The target is an invasion protein from Hyphomicrobiales, or possibly one domain of it: MVALAIGETFAQEHATLPGRASSLQESYADWIVSCVQRKNRHCLLMQQQTQQNGQRLLAIEIAAGGDGKTATGTLVLPFGLALDAGVSLQVDEKSSEAPVRFSTCLPAGCVVPLSFDGAALAELRTGAVLKMMAKTANTNEPISLSASLKGFSAAFDRVTALMK

The starting design is a minibinder of 89 residues: DFAFLDLLSGASDELKSKIFLAILFFQAAIRYINNNSDDDDDDDEKQKLKKKAFEETRFEVIDLLDDNGVDDPRAIALIHLTMRDIVNQ

Backbone model:
């Protein structure tokens, strides 16, 4: 928040987590904002989907870029995907992007580093569903996972405001 | 077994070892809470203990990164996710 130079500049200089807390977690529909304030402030917005058996289907964690107009992300997908095929992202029925490469597989799952420029971020903020399209390792068949974007824009605004 | 710590660019072996030990002690704490929750009939109390352990370990890891000048949002995200997985074991 950049408001009046006197009051709002002081608010930015005094910008701490609400109540001067060391951590906060807030829900914005299907997205969670999580911050930790130590020597530095670290904020993420995140979503995780879990199957009935407790296994994670996917996780997405997003950090706002320093200008608040870009973002980086970490997508974690289940094992058993064709890593060479990568993951294509698509917001709603818009054009899908070229596949993003998997970085590595860890015990938590297979990791896909994401980067969002201003246009991509704008699509996430106005969209309803993010589709993640990959292929199975065994049969090379298409598989699609989905994440709700309900609350994404509000969560991203909140992270941006908390990081000022 | 926390091989993702090799993804921390700019982190010394000493820093990686400290983060590894913090997460290992967290894992042991979660196991202890799970094994001793039968003395308490309240899953809410178990979840409070796990949340406290999670937060304390998260603070310790962030302090280690901050004190060593490591700013790697993707690595922080992976550490966070790993700790959530430990809670859910």
């Amino acid at each position: 928040m950049v408001a009046l130079a006197i009051g709002e500049t002081f608010a930015q200089e005094h910008a701490t987590l609400p109540g001067r807390a060391s951590s906060l977690q807030e829900s914005y529909a299907d997205w969670i904002v999580s911050c930790v304030q130590r020597k530095n402030r670290h904020c993420l917005l995140m979503q995780q989907q879990t199957q009935q058996n407790g296994q994670r289907l996917l996780a997405i964690e997003i950090a706002a870029g320093g200008d608040g107009k870009t973002a980086t992300g970490t997508l974690v997908l289940p094992f058993g995907l064709a890593l060479d095929a990568g993951v294509s992202l698509q917001v709603d029925e818009k054009s899908s992007e070229a596949p993003v490469r998997f970085s590595t597989c860890l015990p938590a799952g297979c990791v896909v580093p994401l980067s969002f420029d201003g246009a991509a971020l704008a699509e996430l903020r106005t969209g309803a569903v993010l589709k993640m399209m990959a292929k199975t390792a065994n049969t090379n068949e298409p598989i699609s996972l989905s994440a709700s974007l309900k609350g994404f824009s509000a969560a991203f605004d909140r992270v941006t405001a908390l990081m000022k | 077994d926390f091989a993702f710590l090799d993804l921390l660019s700019g982190a010394s072996d000493e820093l990686k070892s400290k983060i590894f030990l913090a997460i290992l002690f967290f894992q042991a704490a979660i196991r202890y809470i799970n094994n001793n929750s039968d003395d308490d009939d309240d899953d809410d109390e178990k979840q409070k203990l796990k949340k406290k352990a999670f937060e304390e370990t998260r603070f310790e890891v962030i302090d280690l990164l901050d004190d060593n000048g490591v700013d790697d949002p993707r690595a922080i995200a992976l550490i966070h996710l790993t700790m959530r997985d430990i809670v859910n074991q």

The site lies mostly on the target's strands. Binder helix 3 runs past target Ser23, Val36, Arg38 and His42, while helix 4 covers target Glu61, Thr74, Val76 and their neighbours. Helix 1 reaches target Thr104 and Leu106. All structures and outcomes here are a model's predictions, not laboratory measurements. Each step alters the best design so far, called the reference.

What happens with Leu7Tyr/Arg74Glu/Ile76Val/Leu78Tyr? Binder Leu7 touches target Thr104, Ile76 meets target His42, and Leu78 rests against target Thr74, Leu106 and Val111. Binder Arg74 hydrogen bonds to the target backbone at Gly73 and Leu114. Predicted binding is far weaker, and the binder cannot be placed reliably. Crowding and lost hydrogen bonds could both contribute, but the four effects cannot be separated.

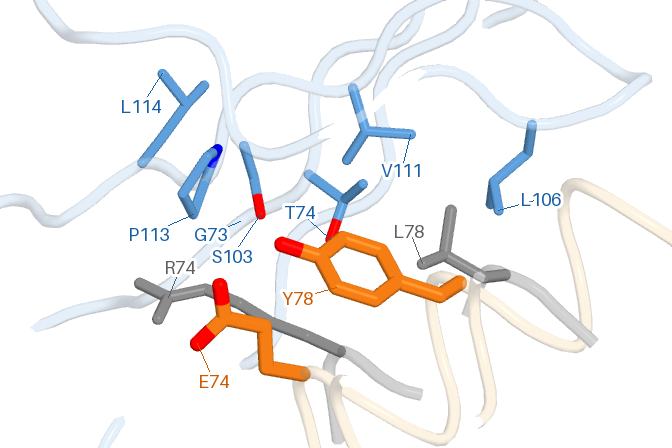
Leu78Tyr and Arg74Glu are shown with old side chains in gray, new ones in orange, and target residues including Thr74, Leu106 and Pro113 in blue. Each close-up shows one of several predicted models, with close polar atoms joined by dashes; the description keeps to bonds found in a majority of the models.

How does Glu55Phe/Phe59Trp/His80Phe/Arg84Gln fare? Binder Glu55 and His80 hydrogen bond to target Ser23 and Glu61, respectively. Binder Phe59 covers target Ser22, Ser23, Val36 and Arg38, while binder Arg84 only grazes the surface. This variant ranks worse. The binder shifts, neither new phenylalanine finds a lasting partner, and Trp59 lies against target Ala21 and Arg38. Binder Gln84 bonds to target Gln48, which apparently does not make up for the lost contacts.

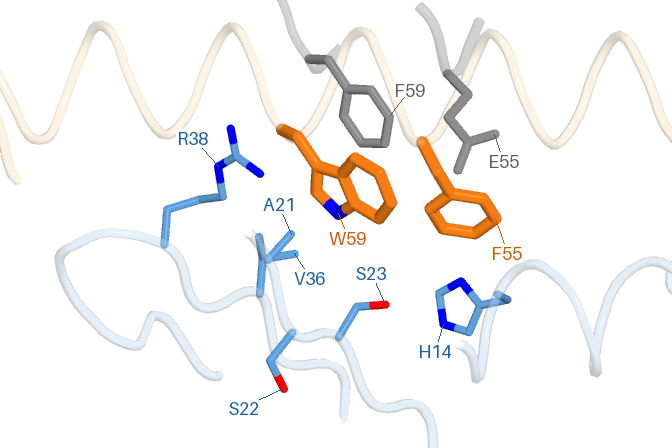
Phe59Trp and Glu55Phe appear with target Ala21, Ser22, Ser23, Val36 and Arg38.

What does Ile62Phe do alone, where the isoleucine sits against target Val36, Arg38 and His42? The calculation strongly disfavors it, and no dependable arrangement of the complex emerges. The larger ring may lack room while the surrounding binder residues stay as they are.

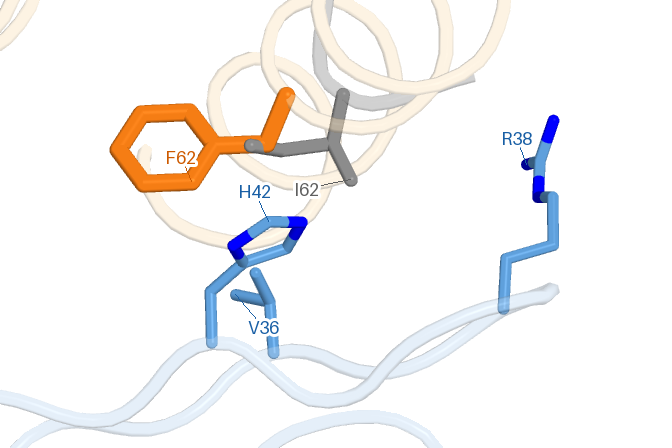
Ile62Phe is drawn beside target Val36, Arg38 and His42.

And Arg74Glu by itself? Besides its two backbone bonds, the arginine touches target Pro113 and bonds to target Ser115. The variant is expected to be a weaker binder. Glutamate merely brushes the target, probably because a carboxylate cannot donate the hydrogen bonds that arginine offers to backbone oxygens.

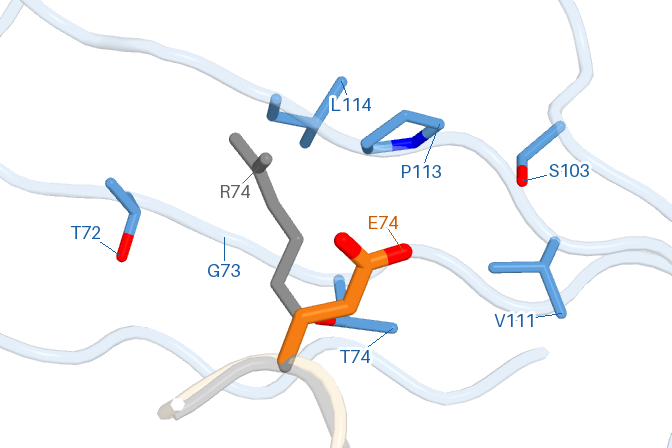
Arg74Glu is shown among target Gly73, Thr74, Pro113 and Leu114.

What follows from Ala77Asn, at a small binder residue lying against target Glu61? The result is inferior by the score. Asparagine still touches Glu61 without adding a hydrogen bond, and binder Asp66 loses its bond to the backbone of target Lys39. A larger polar group seems to earn nothing for the space it takes.

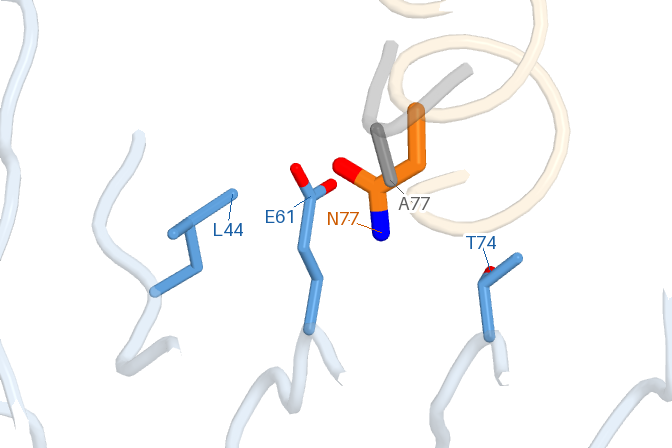
Ala77Asn appears with target Leu44, Glu61 and Thr74.

How does Arg74His compare, given the arginine's bonds to target Gly73, Leu114 and Ser115? Predicted binding is stronger, and this design becomes the reference. Histidine keeps the Gly73 backbone bond and the Pro113 contact, and bonds to target Thr74 in place of the other two partners. Binder Ala77 now also touches that threonine and binder His80 settles against target Glu61, although binder Asp66 loses its backbone bond to target Lys39. A compact hydrogen bond donor may let helix 4 sit more snugly.

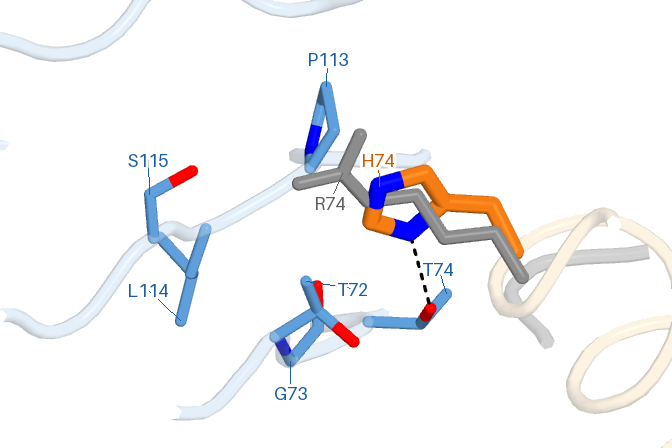
Arg74His is drawn with target Gly73, Thr74, Pro113, Leu114 and Ser115.

With His74 carried forward, what comes of Asp1Phe/Arg58Asn/Leu78Trp/Arg84Tyr? Binder Asp1 skims target Pro107, and Arg58 bonds to target Ser34 while touching Val36. Binder Leu78 contacts target Thr74, Leu106 and Val111, and Arg84 now rests on target Met46. The combination ranks far worse. Binder Phe1 and Tyr84 hold no stable contact, Asn58 hardly reaches Val36, and Trp78 loses the threonine. Binder Phe4 and His80 also lose target Leu106 and Met46, respectively. The bulky tryptophan might disturb its neighbours, though this step does not isolate it.

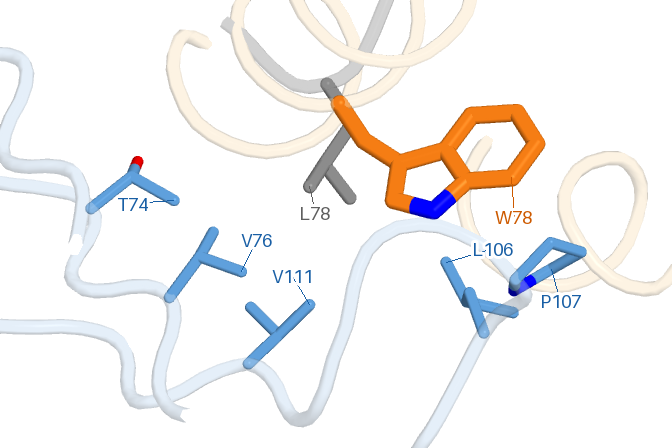
Leu78Trp is shown beside target Thr74, Val76, Leu106 and Val111.

What about Ala77Lys, which puts a positive charge where alanine touches target Glu61 and Thr74? It is expected to be a much weaker binder. Lysine lies along target Leu44, Met46 and Glu61 without forming a salt bridge. The binder moves and gains some contacts, but its Glu55 and Arg58 lose their bonds to target Ser23 and Ser34. The likely lesson is that a nearby opposite charge helps little when the side chain is too long for the gap.

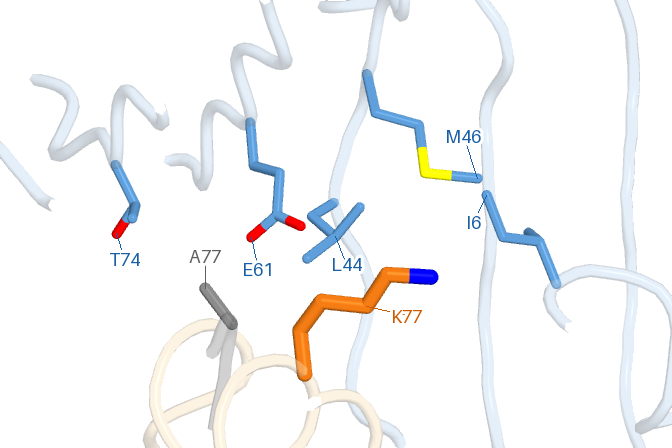
Ala77Lys appears among target Leu44, Met46, Glu61 and Thr74.

Where does Leu81Tyr land, replacing a leucine that meets target Arg56, Ala59 and Val76? It is disfavored by the calculation. Tyrosine keeps Ala59 and Val76, gives up Arg56 and hydrogen bonds to target Glu61. Other contacts appear too, but helix 3 loses some with target Ser22, Ser23 and Val36. Accommodating the ring on one helix may compromise the fit of the other.

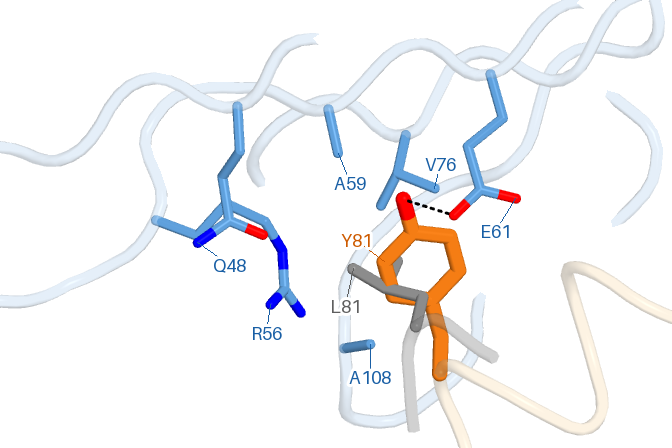
Leu81Tyr is drawn with target Arg56, Ala59, Glu61 and Val76.

What is the effect of Leu78Ala, which shortens the side chain lying on target Thr74, Leu106 and Val111? Predicted binding is much weaker, with no trustworthy placement of the binder. A methyl group presumably cannot cover this largely nonpolar patch, which suggests that the leucine is an anchor.

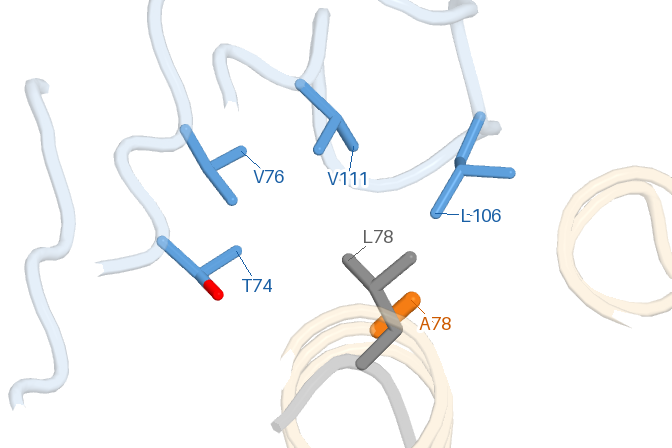
Leu78Ala is shown with target Thr74, Val76, Leu106 and Val111.

How does the interface respond to Ala77Val, a modest nonpolar enlargement against target Glu61 and Thr74? The design is far inferior by the score. Valine keeps both contacts, but binder Leu78 loses target Thr74, and binder Glu55 and His80 lose their hydrogen bonds. Along with asparagine and lysine, this points to a close approach with little room beyond alanine. Valine's branching also suits a helix less well.

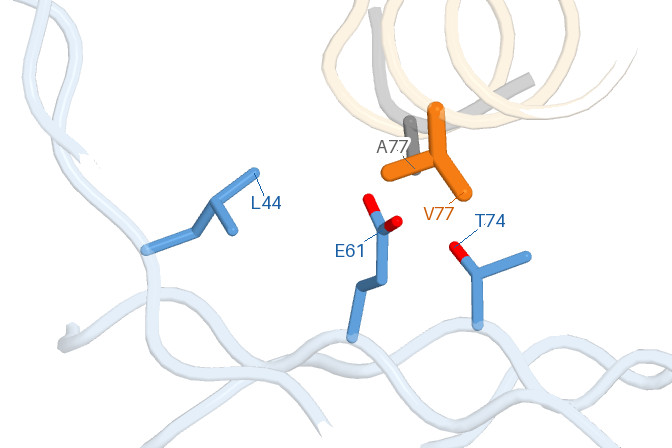
Ala77Val appears beside target Leu44, Glu61 and Thr74.

What does Phe59Tyr/Ile62Val/Leu81Gly/Asp85Glu bring? Binder Phe59 and Ile62 share target Val36 and Arg38. Binder Leu81 touches target Arg56, Ala59 and Val76, and binder Asp85 forms a salt bridge with that same Arg56. The variant ranks much worse, and its position on the target is uncertain. Glycine is a plausible suspect, since it removes a side chain and tends to loosen helices, but the three conservative replacements could matter too.

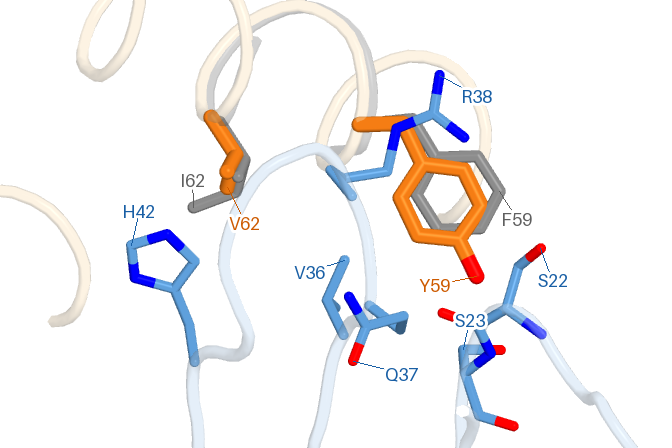
Phe59Tyr and Ile62Val are overlaid on the reference pose, near target Ser23, Val36, Arg38 and His42.

How about Glu55Gln/Phe59Gln/Leu81Gln/Arg84Tyr? In the reference, binder Glu55 bonds to target Ser23, while binder Phe59, Leu81 and Arg84 lie against target Val36, Val76 and Met46, respectively. The calculation heavily disfavors this set and yields no convincing complex. Exchanging two hydrophobic residues for glutamine probably makes burying those target surfaces less rewarding, though no single replacement can be blamed.

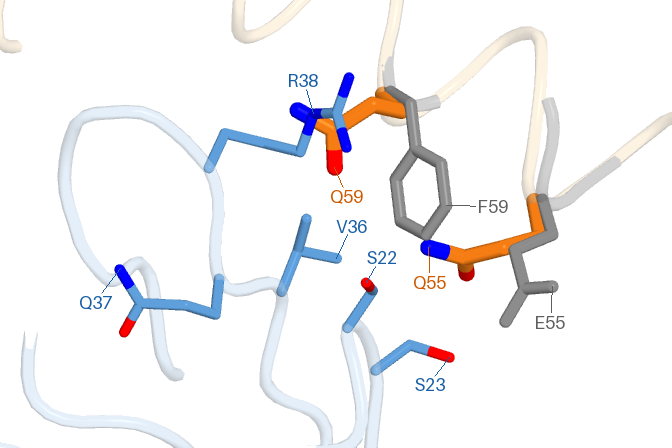
Phe59Gln and Glu55Gln are superimposed on the reference pose, with target Ser22, Ser23, Val36 and Arg38.

What does Phe4Leu do on helix 1, where the ring touches target Leu106? Predicted binding is essentially unchanged, and the reference keeps Phe4. Leucine makes the same contact, so this position seems to have no particular need for an aromatic ring.

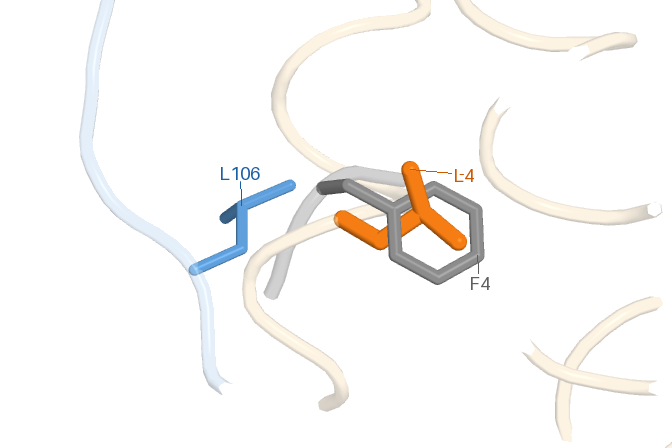
Phe4Leu is drawn next to target Leu106.

What results from Phe54Tyr/Arg58Leu/Ile62Phe/His80Phe? Binder Phe54 has no persistent target contact, Arg58 engages target Ser34 and Val36, and Ile62 meets target Val36, Arg38 and His42. Binder His80 touches target Leu44 and Met46 and bonds to Glu61. This design ranks better, and all four replacements pass into the new reference. The binder shifts so that its Leu58, Phe62 and Phe80 all touch target Val36. Both rings also meet target His42, and Phe80 reaches target Leu44. Binder Glu56 gains a salt bridge to target Arg38, while binder Asp66 loses some loop contacts and Tyr54 still has no regular partner. A shared hydrophobic cluster may outweigh the lost hydrogen bonds. Since Ile62Phe alone ranks far worse, its effect evidently depends on its companions.

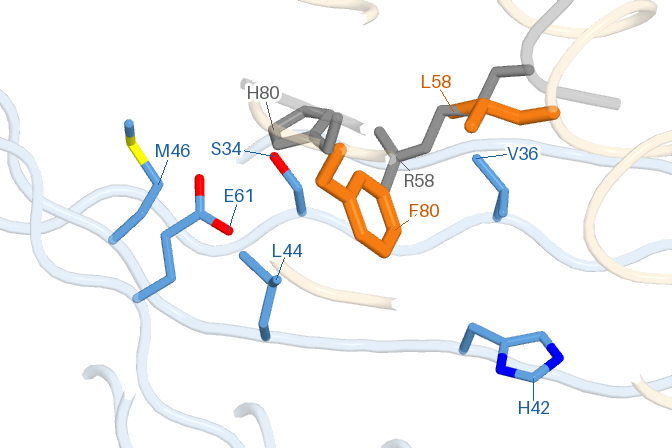
His80Phe and Arg58Leu appear with target Ser34, Val36, His42, Leu44, Met46 and Glu61.

How does Phe62Trp/His74Phe/Leu81Phe/Arg84Lys compare with that reference? Binder Phe62 touches target Val36 and His42, and His74 bonds to target Gly73 and Thr74. Binder Leu81 meets target Arg56 and Val76, and Arg84 rests on target Met46. Predicted binding is far weaker, and the model settles on no reliable pose. Larger rings may overfill the interface, and phenylalanine cannot make histidine's hydrogen bonds, but the individual effects remain unresolved.

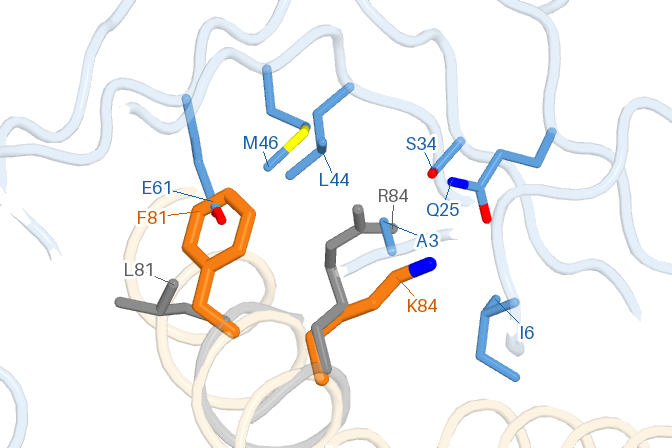
Leu81Phe and Arg84Lys are laid over the reference pose, with target Ile6, Leu44, Met46 and Glu61.

The best design overall carries Phe54Tyr/Arg58Leu/Ile62Phe/Arg74His/His80Phe, ranks far better than the start and has a confidently predicted interface: DFAFLDLLSGASDELKSKIFLAILFFQAAIRYINNNSDDDDDDDEKQKLKKKAYEETLFEVFDLLDDNGVDDPHAIALIFLTMRDIVNQ

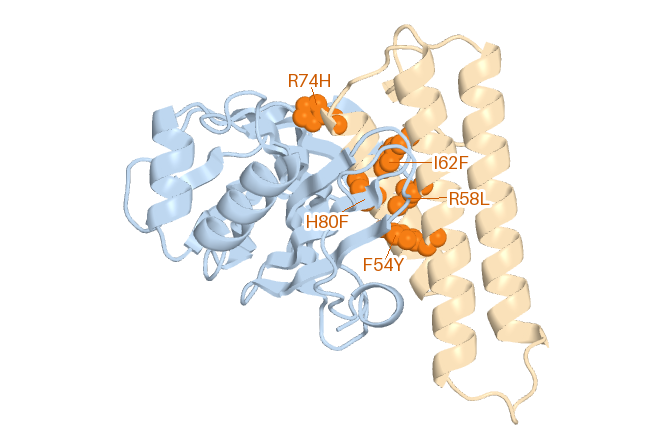
The whole final complex shows the target in pale blue, the binder in pale orange, and the side chains that differ from the start as orange spheres.

Against this target, the predictions favor a binder that covers two hydrophobic areas with side chains of fitting size. Binder Leu58, Phe59, Phe62 and Phe80 gather around target Val36, and the evidence supports them as a set. On the other side, binder Leu78 covers target Thr74 and Leu106, and binder Leu81 covers target Val76. Alanine is preferred at binder position 77, while phenylalanine and leucine serve about equally at position 4.

Around this core, the predictions favor histidine at binder position 74, bonding to target Gly73 and Thr74. The best design also presents acidic residues to the target's positive charges: binder Glu56 and Asp63 to Arg38, Asp67 to Lys39, and Asp85 to Arg56, although none is tested alone. The changes to avoid, by these predictions, are enlarging Ala77, trimming Leu78, and placing glutamate at 74 or tyrosine at 81. Large rings at 78 look unpromising, though they appear only in combinations, and phenylalanine at 62 is favored only with its accompanying replacements.